Mutational analysis of an antibody Fv against a Neisseria phage associated protein

Target, phage associated protein from Neisseria: MNIIEKQALKFILKHTQETHQQEMSDYVQTHWARYRAGEINLQEAKTLAKQARPMLKPESVAELTEFVKKWSKRLNFK

Starting Fv: VH: QVQLVQSEAEVKKPGSSVKVSCKASGGTFEYFILSWVRQAPGQGLEWMGGINLIYGRTNYAQKFQGRVTITADKSTSTAYMELSSLRSEDTAVYYCARELITSSSGSLRFFIYWGQGTLVTVSS VL: DIQMTQSPSSLSASVGDRVTITCRASQSISRSLNWYQQKPGKAPKLLIYAARLLFSGVPSRFSGSGSGTDFTLTISSLQPEDFATYYCQQGYSNYLTFGQGTKVEIK

Structure prediction before any mutation:
């Protein structure tokens, strides 16, 4: 992962429950690698984001929604 | 941290049953997809079956259908594998292993978290 | 069931050698092929998933390739800690299966 991607991961982990830090890190890195390999479409990306919500701190949902909107402008789906 | 801690080694007689436990910590147990994989001494890995807690579904390898039962207790975050009508060839190390959730049709399944293994010895 | 056949069953190699292990599926599994390393007395450890993607923390000397029925795990420069048994596993069907394993031994 490059510096910008590592910073994005740190931001996501900051908003992740303490008991889910390892799982969220593995989840994000695994699916980001699949995205970079061209193996994830937009529908799958949305589903993966939804499935990750239970790992997040409840109070962080609004802030992470804004973060995701900013990042979605940089993504390119096949 | 994600941990899968299994019950202690057991010695069993032919014809009996064994029930191995796998206690999970770290993560939300209700979203686990968890499998049992065994390895006889000097042999390869063999998938026995699994439980998908998201959908409440079990699936068993045909070789073990009718002899294996996989269950879970959400209140204790513990999965169980019970193998009945034990034979000497069932002597093996039994692992629980957890999948990472994927959103695709389930056509990409792999195991990232493994328990330490439980030796079950079947002898007269 | 989808049968997974590894080759070779064992090999002897020296530190620094390039090692190649192959895995063949009895039917197409697309890229749903994973590789594990196992040392004696230890649980398996995921190395490669989806044929070619390195799992987090796995050294870059490990690489995977293939699609369909034929897959390869390569270790570009064998290290002392790489002497182990390697398994392929298809994750395509509802009935998961492993290859029989490839033992990599010191020469």

The site is largely helical and mixes acidic side chains with surfaces suited to nonpolar packing. In the starting complex, heavy Arg98 forms a salt bridge with target Glu23, heavy Tyr113 and Ser103 hydrogen-bond to target Asp26 and Glu44, respectively, and the backbone of heavy Val2 bonds to target Gln22. Heavy Leu100, heavy Phe110 and light Tyr49 gather around target Thr30. Heavy Leu108 and light Leu53 lie against target Arg34, and heavy Tyr31 against target Pro54.

All structures and outcomes are computational predictions and have not been tested experimentally. Numbering is sequential along each chain and follows no antibody scheme. Binder residues are labelled heavy or light, and each design is built on and compared with the incumbent, the best design so far.

Design 1. The predicted affinity class for heavy T102D/Y113D is severely compromised. In the incumbent's CDR-H3, heavy Thr102 grazes target Gln51 and heavy Tyr113 bonds to target Asp26. The variant cannot be placed reliably. A carboxylate near target Asp26 may be repelled, but the two mutations cannot be judged separately. The starting design remains the incumbent.

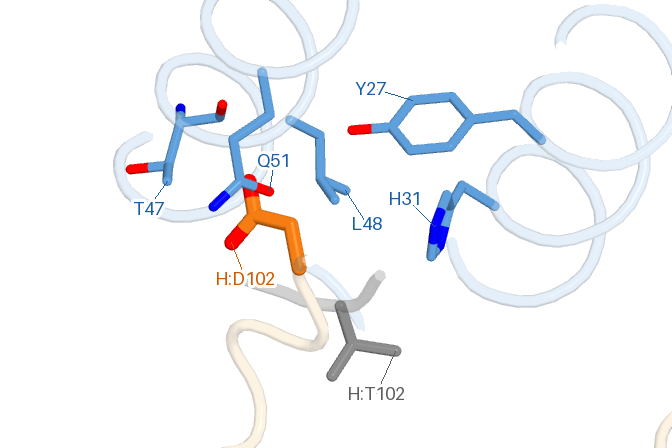
Heavy T102D, overlaid on the incumbent's pose near target Tyr27, His31 and Gln51, with the old side chain gray, the new one orange and target residues blue. Here and below, any dashes link polar atoms that lie close in one sampled model; the discussion ignores those that don't recur across predictions.

Design 2. Light Y49R seems, in the prediction, to diminish affinity greatly. The framework tyrosine rests against target Thr30 and hydrogen-bonds to its backbone, whereas the arginine variant has no dependable binding geometry. Losing the ring, or adding positive charge near target Arg34, could be responsible. The mutation is discarded.

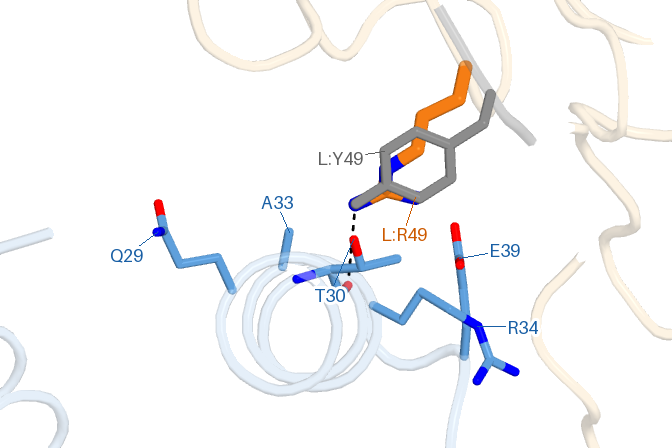
Light Y49R with target Thr30, Ala33 and Arg34.

Design 3. Following heavy Y113W with light A50P, the target is expected to be bound less well than by the incumbent. Tryptophan lacks the hydroxyl that heavy Tyr113 offers target Asp26, and proline may constrain CDR-L2 where light Ala50 skims target Glu39. The new arrangement is too uncertain to confirm either explanation, and neither mutation is kept.

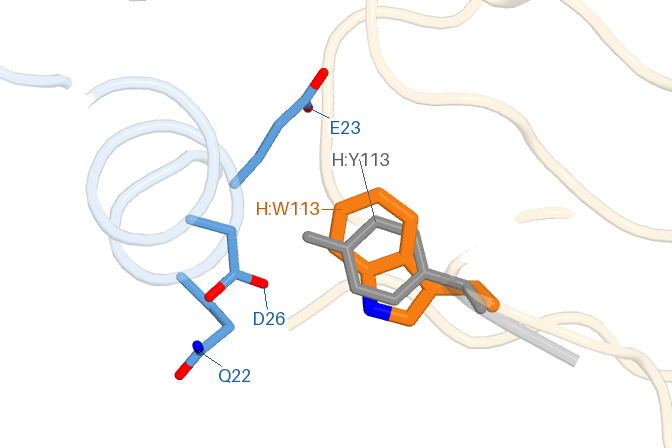
Heavy Y113W with target Gln22, Glu23 and Asp26.

Design 4. What light F55V does to predicted binding is leave it about as it is. The CDR-L2 phenylalanine only brushes target Asp26 and Thr30, and valine makes no consistent contact. Heavy Phe110 leaves target Thr30, while heavy Val2 gains packing with target Gln22 and Glu23, and heavy Leu100 with target Asp26. The ring appears dispensable, but the incumbent stands.

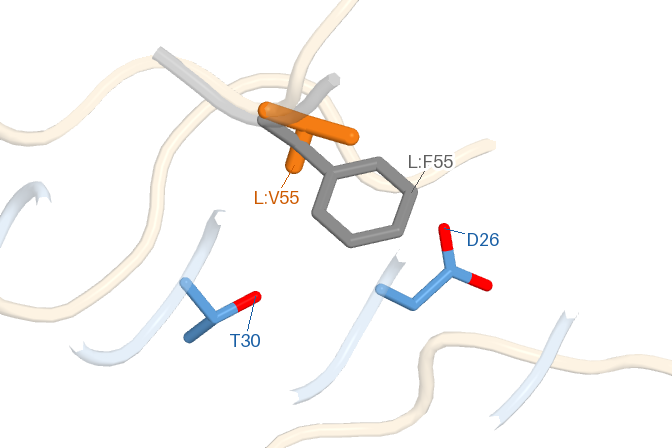
Light F55V with target Asp26 and Thr30.

Design 5. For heavy L100E, modelled binding deteriorates relative to the incumbent. This CDR-H3 leucine lies against target Tyr27 and Thr30, and the glutamate variant finds no clear placement. An acid probably suits this packing site poorly, particularly with target Asp26 adjacent. Leucine is retained.

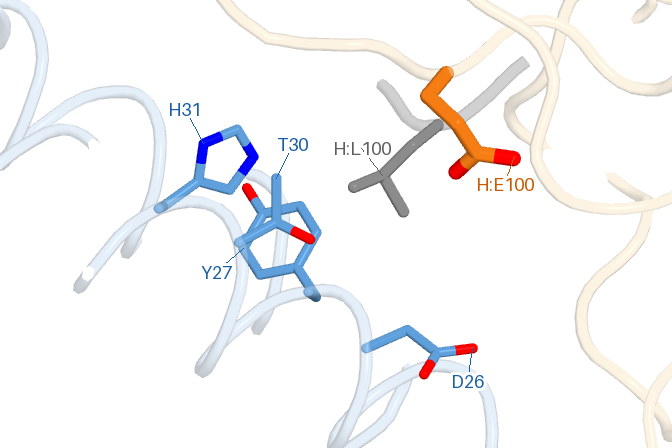
Heavy L100E, overlaid on the incumbent's pose, with target Asp26, Tyr27, Thr30 and His31.

Design 6. The predicted affinity class for heavy R57T/T102I is improved. Where heavy Thr102 only grazes target Gln51, isoleucine hydrogen-bonds to it through the main chain, and heavy Val2 gains packing with target Glu23. Heavy position 57, in CDR-H2, has no stable contact before or after. Isoleucine may seat CDR-H3 more favorably, although neither mutation is tested alone. Both enter the new incumbent.

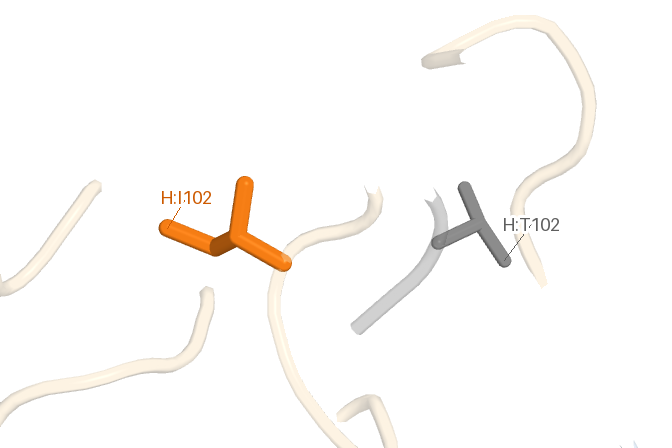
Heavy T102I, with the earlier binder overlaid on the new pose and no target residue near enough to be drawn.

Design 7. Heavy I101G seems to enhance computed affinity. The isoleucine presses against target Tyr27 and Met55, whereas glycine makes only glancing contact with target Tyr27 and Gln51. The contacts therefore do not explain the gain; glycine may relieve crowding or permit a better CDR-H3 conformation. This design becomes the incumbent.

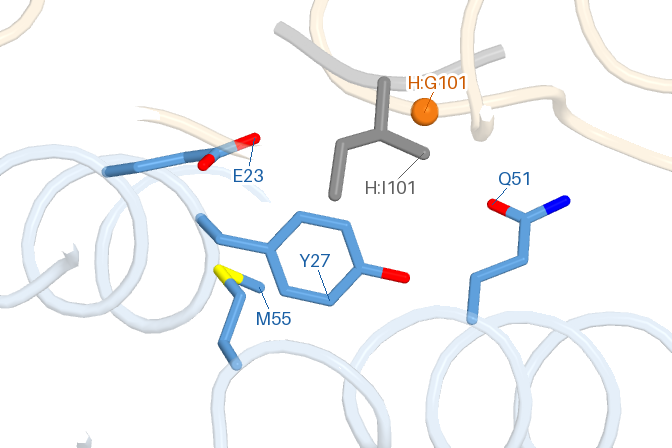
Heavy I101G with target Tyr27, Gln51 and Met55.

Design 8. Following heavy T28N/R98K, the target is predicted to be bound far worse than by the incumbent. Both original residues engage target Glu23, heavy Thr28 of CDR-H1 through packing and backbone and side-chain hydrogen bonds, and heavy Arg98 through its salt bridge. The variant's position is unresolved. Lysine preserves the charge, so geometry around this glutamate may matter, though either mutation could cause the loss. Both are dropped.

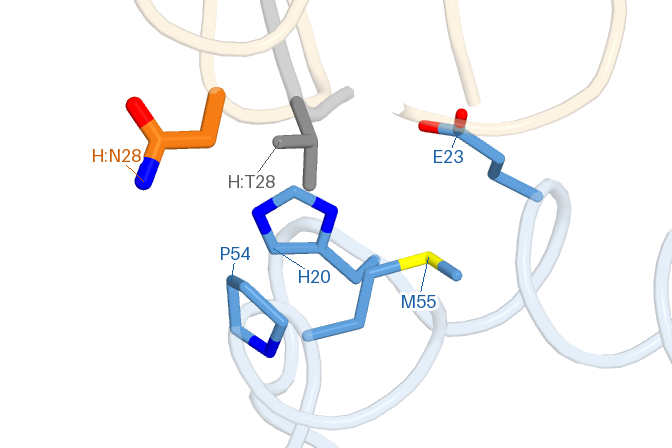
Heavy T28N with target His20, Glu23, Pro54 and Met55.

Design 9. What heavy R98H does to modelled binding is weaken it sharply. The incumbent has a salt bridge to target Glu23, but no trustworthy complex emerges with histidine. Being shorter and mostly neutral, histidine probably cannot reproduce that interaction. Arginine stays.

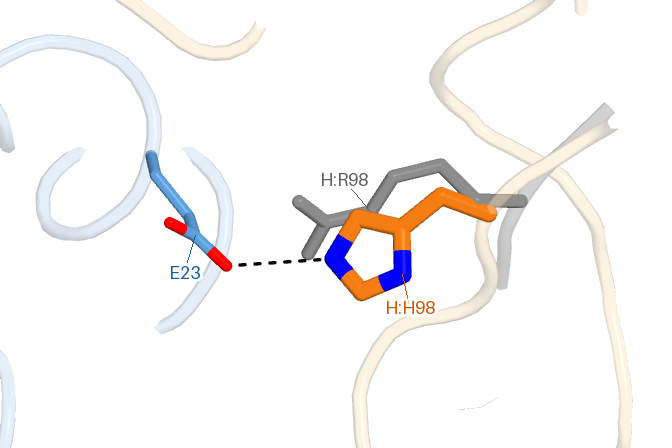
Heavy R98H with target Glu23.

Design 10. For heavy Y113F with light L53F, predicted binding deteriorates greatly relative to the incumbent. The Fv shifts on the target. Heavy position 113 exchanges its bond to target Asp26 for packing with target Glu39, and light position 53 moves from target Ala33 and Arg34 to target Tyr27 and Met55. Heavy Val2 also loses its hold on target Gln22 and Glu23. The missing hydroxyl, the added bulk or both may upset the original orientation, and the pair is rejected.

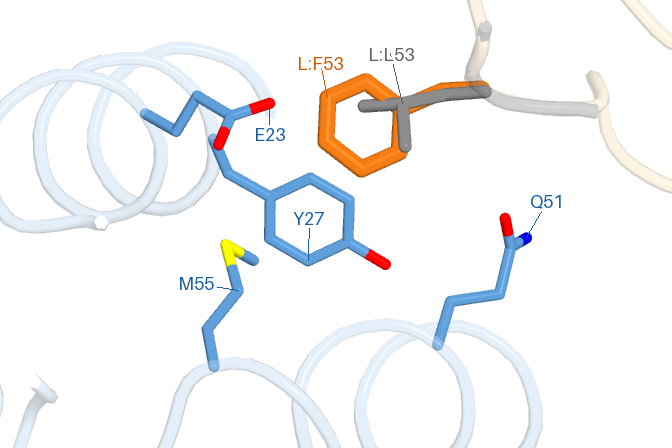
Light L53F, with the earlier binder overlaid on the new pose, near target Tyr27 and Met55.

Design 11. The computed affinity class for heavy R98L is severely compromised. Leucine forfeits the salt bridge to target Glu23 and makes no lasting contact. Heavy Thr28 loses its hydrogen bonds to the same glutamate and heavy Leu100 leaves target Thr30, although heavy Phe32 now meets target Glu23. The arginine thus appears to organize neighboring contacts as well as supplying charge, and it is retained.

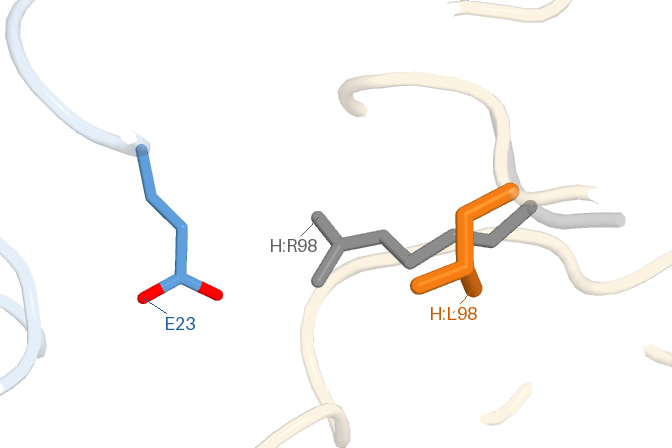
Heavy R98L with target Glu23.

Design 12. Heavy G101P/Y113K seems to diminish predicted affinity steeply. In the incumbent, heavy Gly101 skims target Tyr27 and Gln51 while heavy Tyr113 bonds to target Asp26; the variant's contacts cannot be assigned. Proline may restrict the loop, and lysine, despite its complementary charge, may be a poor substitute for a rigid phenol. Neither is carried forward.

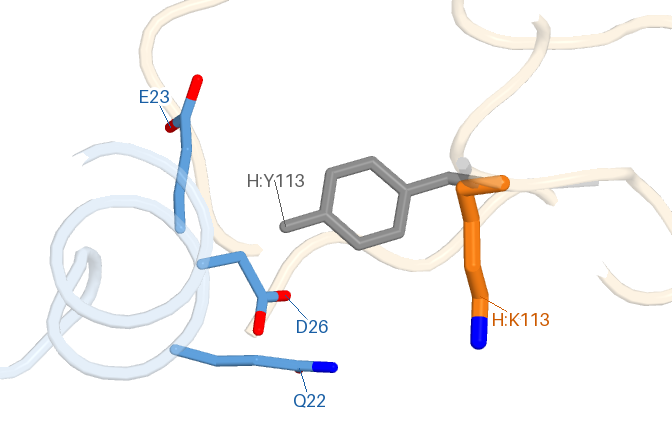
Heavy Y113K, overlaid on the incumbent's pose, with target Gln22, Glu23 and Asp26.

Design 13. Following heavy Y31K with light L53R, the target is expected to be bound much more weakly than by the incumbent. Heavy position 31 trades target Pro54 for target Gln51. Light Arg53 keeps contact with target Ala33 and gains a salt bridge to target Glu39, but lacks the leucine's packing with target Arg34. Elsewhere, heavy Tyr113 gains contact with target Glu23, light Tyr49 loses its hydrogen bond, and heavy Val2 loses packing with target Gln22. The new ion pair apparently cannot offset the losses, and the incumbent is unchanged.

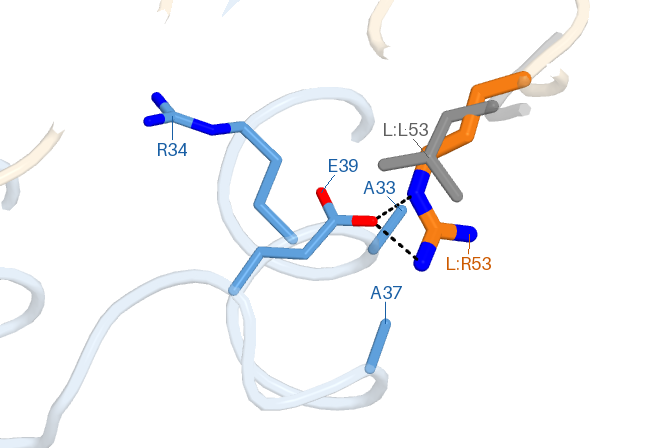
Light L53R with target Ala33, Arg34, Ala37 and Glu39.

Design 14. What heavy Y113K with light L53Y does to computed binding is weaken it greatly. The mutations replace the tyrosine bonded to target Asp26 and the leucine beside target Ala33 and Arg34, and no well-defined complex results. Both original side chains may fit their sites closely, but their contributions are not separated here. Both are retained.

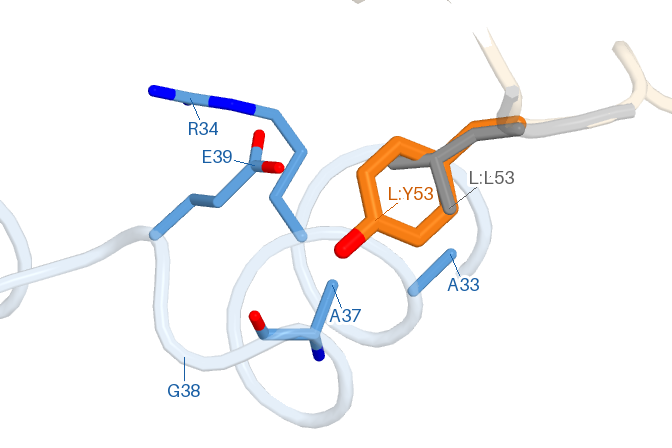
Light L53Y, overlaid on the incumbent's pose, with target Ala33, Arg34 and Ala37.

Design 15. For heavy L108R with light Y92S, predicted binding improves relative to the incumbent. Heavy position 108 in CDR-H3 exchanges packing against target Arg34 for a salt bridge with Glu39, in a target loop. Heavy Phe110 now meets target Arg34, and heavy Thr28 and Glu30 reach target Pro54, while heavy Leu100 leaves target Thr30. Light position 92 in CDR-L3 has no persistent contact in either form. The salt bridge is a plausible but unisolated cause, and both mutations are carried forward.

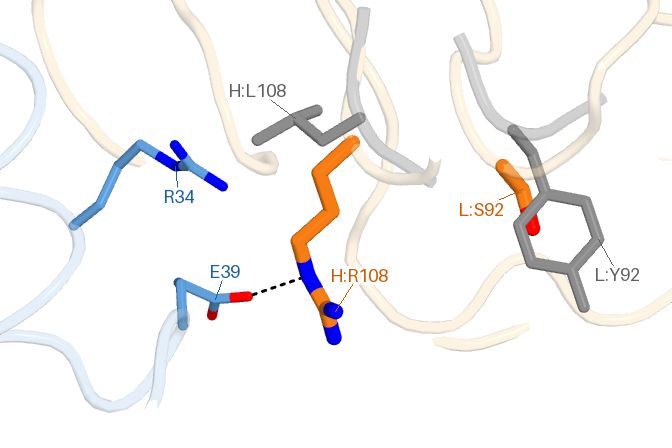
Heavy L108R and light Y92S with target Arg34 and Glu39.

Design 16. The modelled affinity class for heavy R108Q with light Y49F is improved. In place of the salt bridge, heavy Gln108 hydrogen-bonds to and lies against both target Arg34 and Glu39. A neutral amide, which both donates and accepts hydrogen bonds, may suit these opposite charges better than arginine. Light Phe49 loses the bond to the backbone of target Thr30 but keeps the ring's contacts with target Thr30 and Arg34, suggesting that the hydroxyl is expendable. Credit belongs to the pair, which gives the new incumbent.

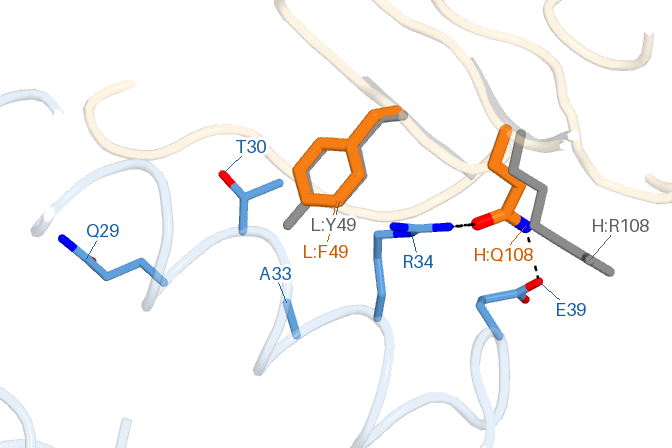
Light Y49F and heavy R108Q with target Thr30, Arg34 and Glu39.

Design 17. Heavy I102T/Q108L seems to diminish predicted affinity substantially. Both positions revert to their starting residues. Heavy Thr102 keeps the backbone bond to target Gln51 and adds a side-chain bond, but heavy Leu108 no longer holds target Arg34 or Glu39. Heavy Phe110 leaves target Arg34, heavy Val2 loses packing with target Gln22, and heavy Leu100 regains target Thr30 while losing a backbone bond to target His31. Removal of the glutamine is the likelier cause, though it is not tested alone. The incumbent stands.

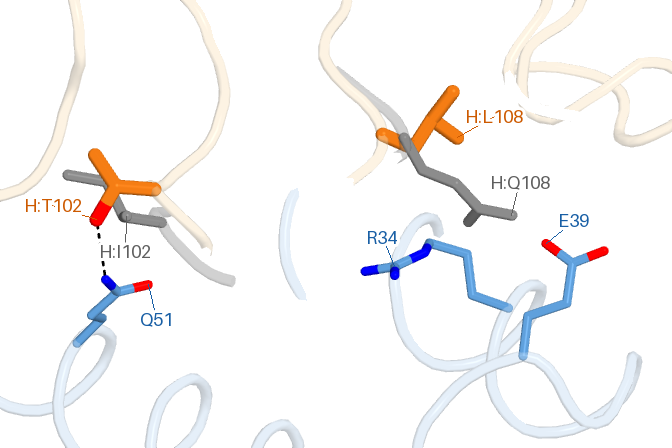
Heavy I102T/Q108L with target Arg34, Glu39 and Gln51.

Design 18. Following light L53F alone, the target is predicted to be bound worse than by the incumbent. Leucine fits against target Ala33, Arg34 and Ala37, whereas phenylalanine reaches only the alanines. Light Arg52 loses its bond to the backbone of target Ala37, light Ala50 leaves target Glu39, and packing with target Asp26 passes from heavy Tyr113 to light Phe55. The ring may be too bulky for CDR-L2 to settle against the helix, and leucine is kept.

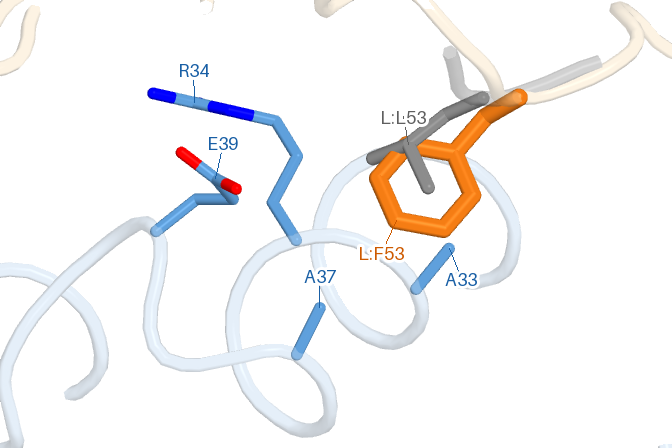
Light L53F with target Ala33, Arg34, Ala37 and Glu39.

The best overall is design 16, carrying heavy R57T/I101G/T102I/L108Q and light Y49F/Y92S. It is predicted to bind far better than the starting Fv, and its interface is modelled with confidence.

Final Fv: VH: QVQLVQSEAEVKKPGSSVKVSCKASGGTFEYFILSWVRQAPGQGLEWMGGINLIYGTTNYAQKFQGRVTITADKSTSTAYMELSSLRSEDTAVYYCARELGISSSGSQRFFIYWGQGTLVTVSS VL: DIQMTQSPSSLSASVGDRVTITCRASQSISRSLNWYQQKPGKAPKLLIFAARLLFSGVPSRFSGSGSGTDFTLTISSLQPEDFATYYCQQGSSNYLTFGQGTKVEIK

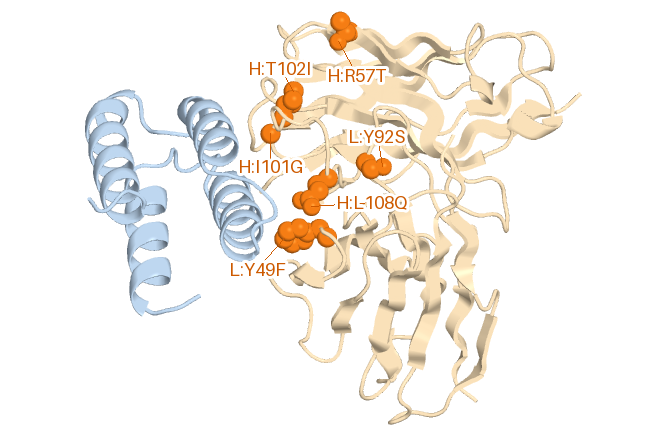
The final complex, with the target pale blue, the binder pale orange and side chains that differ from the start as orange spheres.

The predictions favor a binder that meets the target's acidic residues with well-placed hydrogen-bond donors. Target Glu23 calls for arginine at heavy 98, supported by heavy Thr28. Target Asp26 appears to prefer tyrosine at heavy 113, although every replacement there accompanies another mutation. At target Arg34 and Glu39, the favored design has a neutral amide at heavy 108, with light Arg31 and Arg52 supplying salt bridges to the glutamate. Heavy Ser103 and Ser105 bond to target Glu44.

Around these polar contacts, the predictions favor leucine at heavy 100 and light 53, an aromatic ring at light 49, and glycine at heavy 101 beside heavy Ile102, whose backbone engages target Gln51. Heavy Tyr31 and Phe110 provide further aromatic packing. They disfavor histidine or leucine at heavy 98, an acid at heavy 100, arginine at light 49 and larger side chains at light 53. An added salt bridge or hydrogen bond does not ensure better predicted binding when neighboring contacts are lost.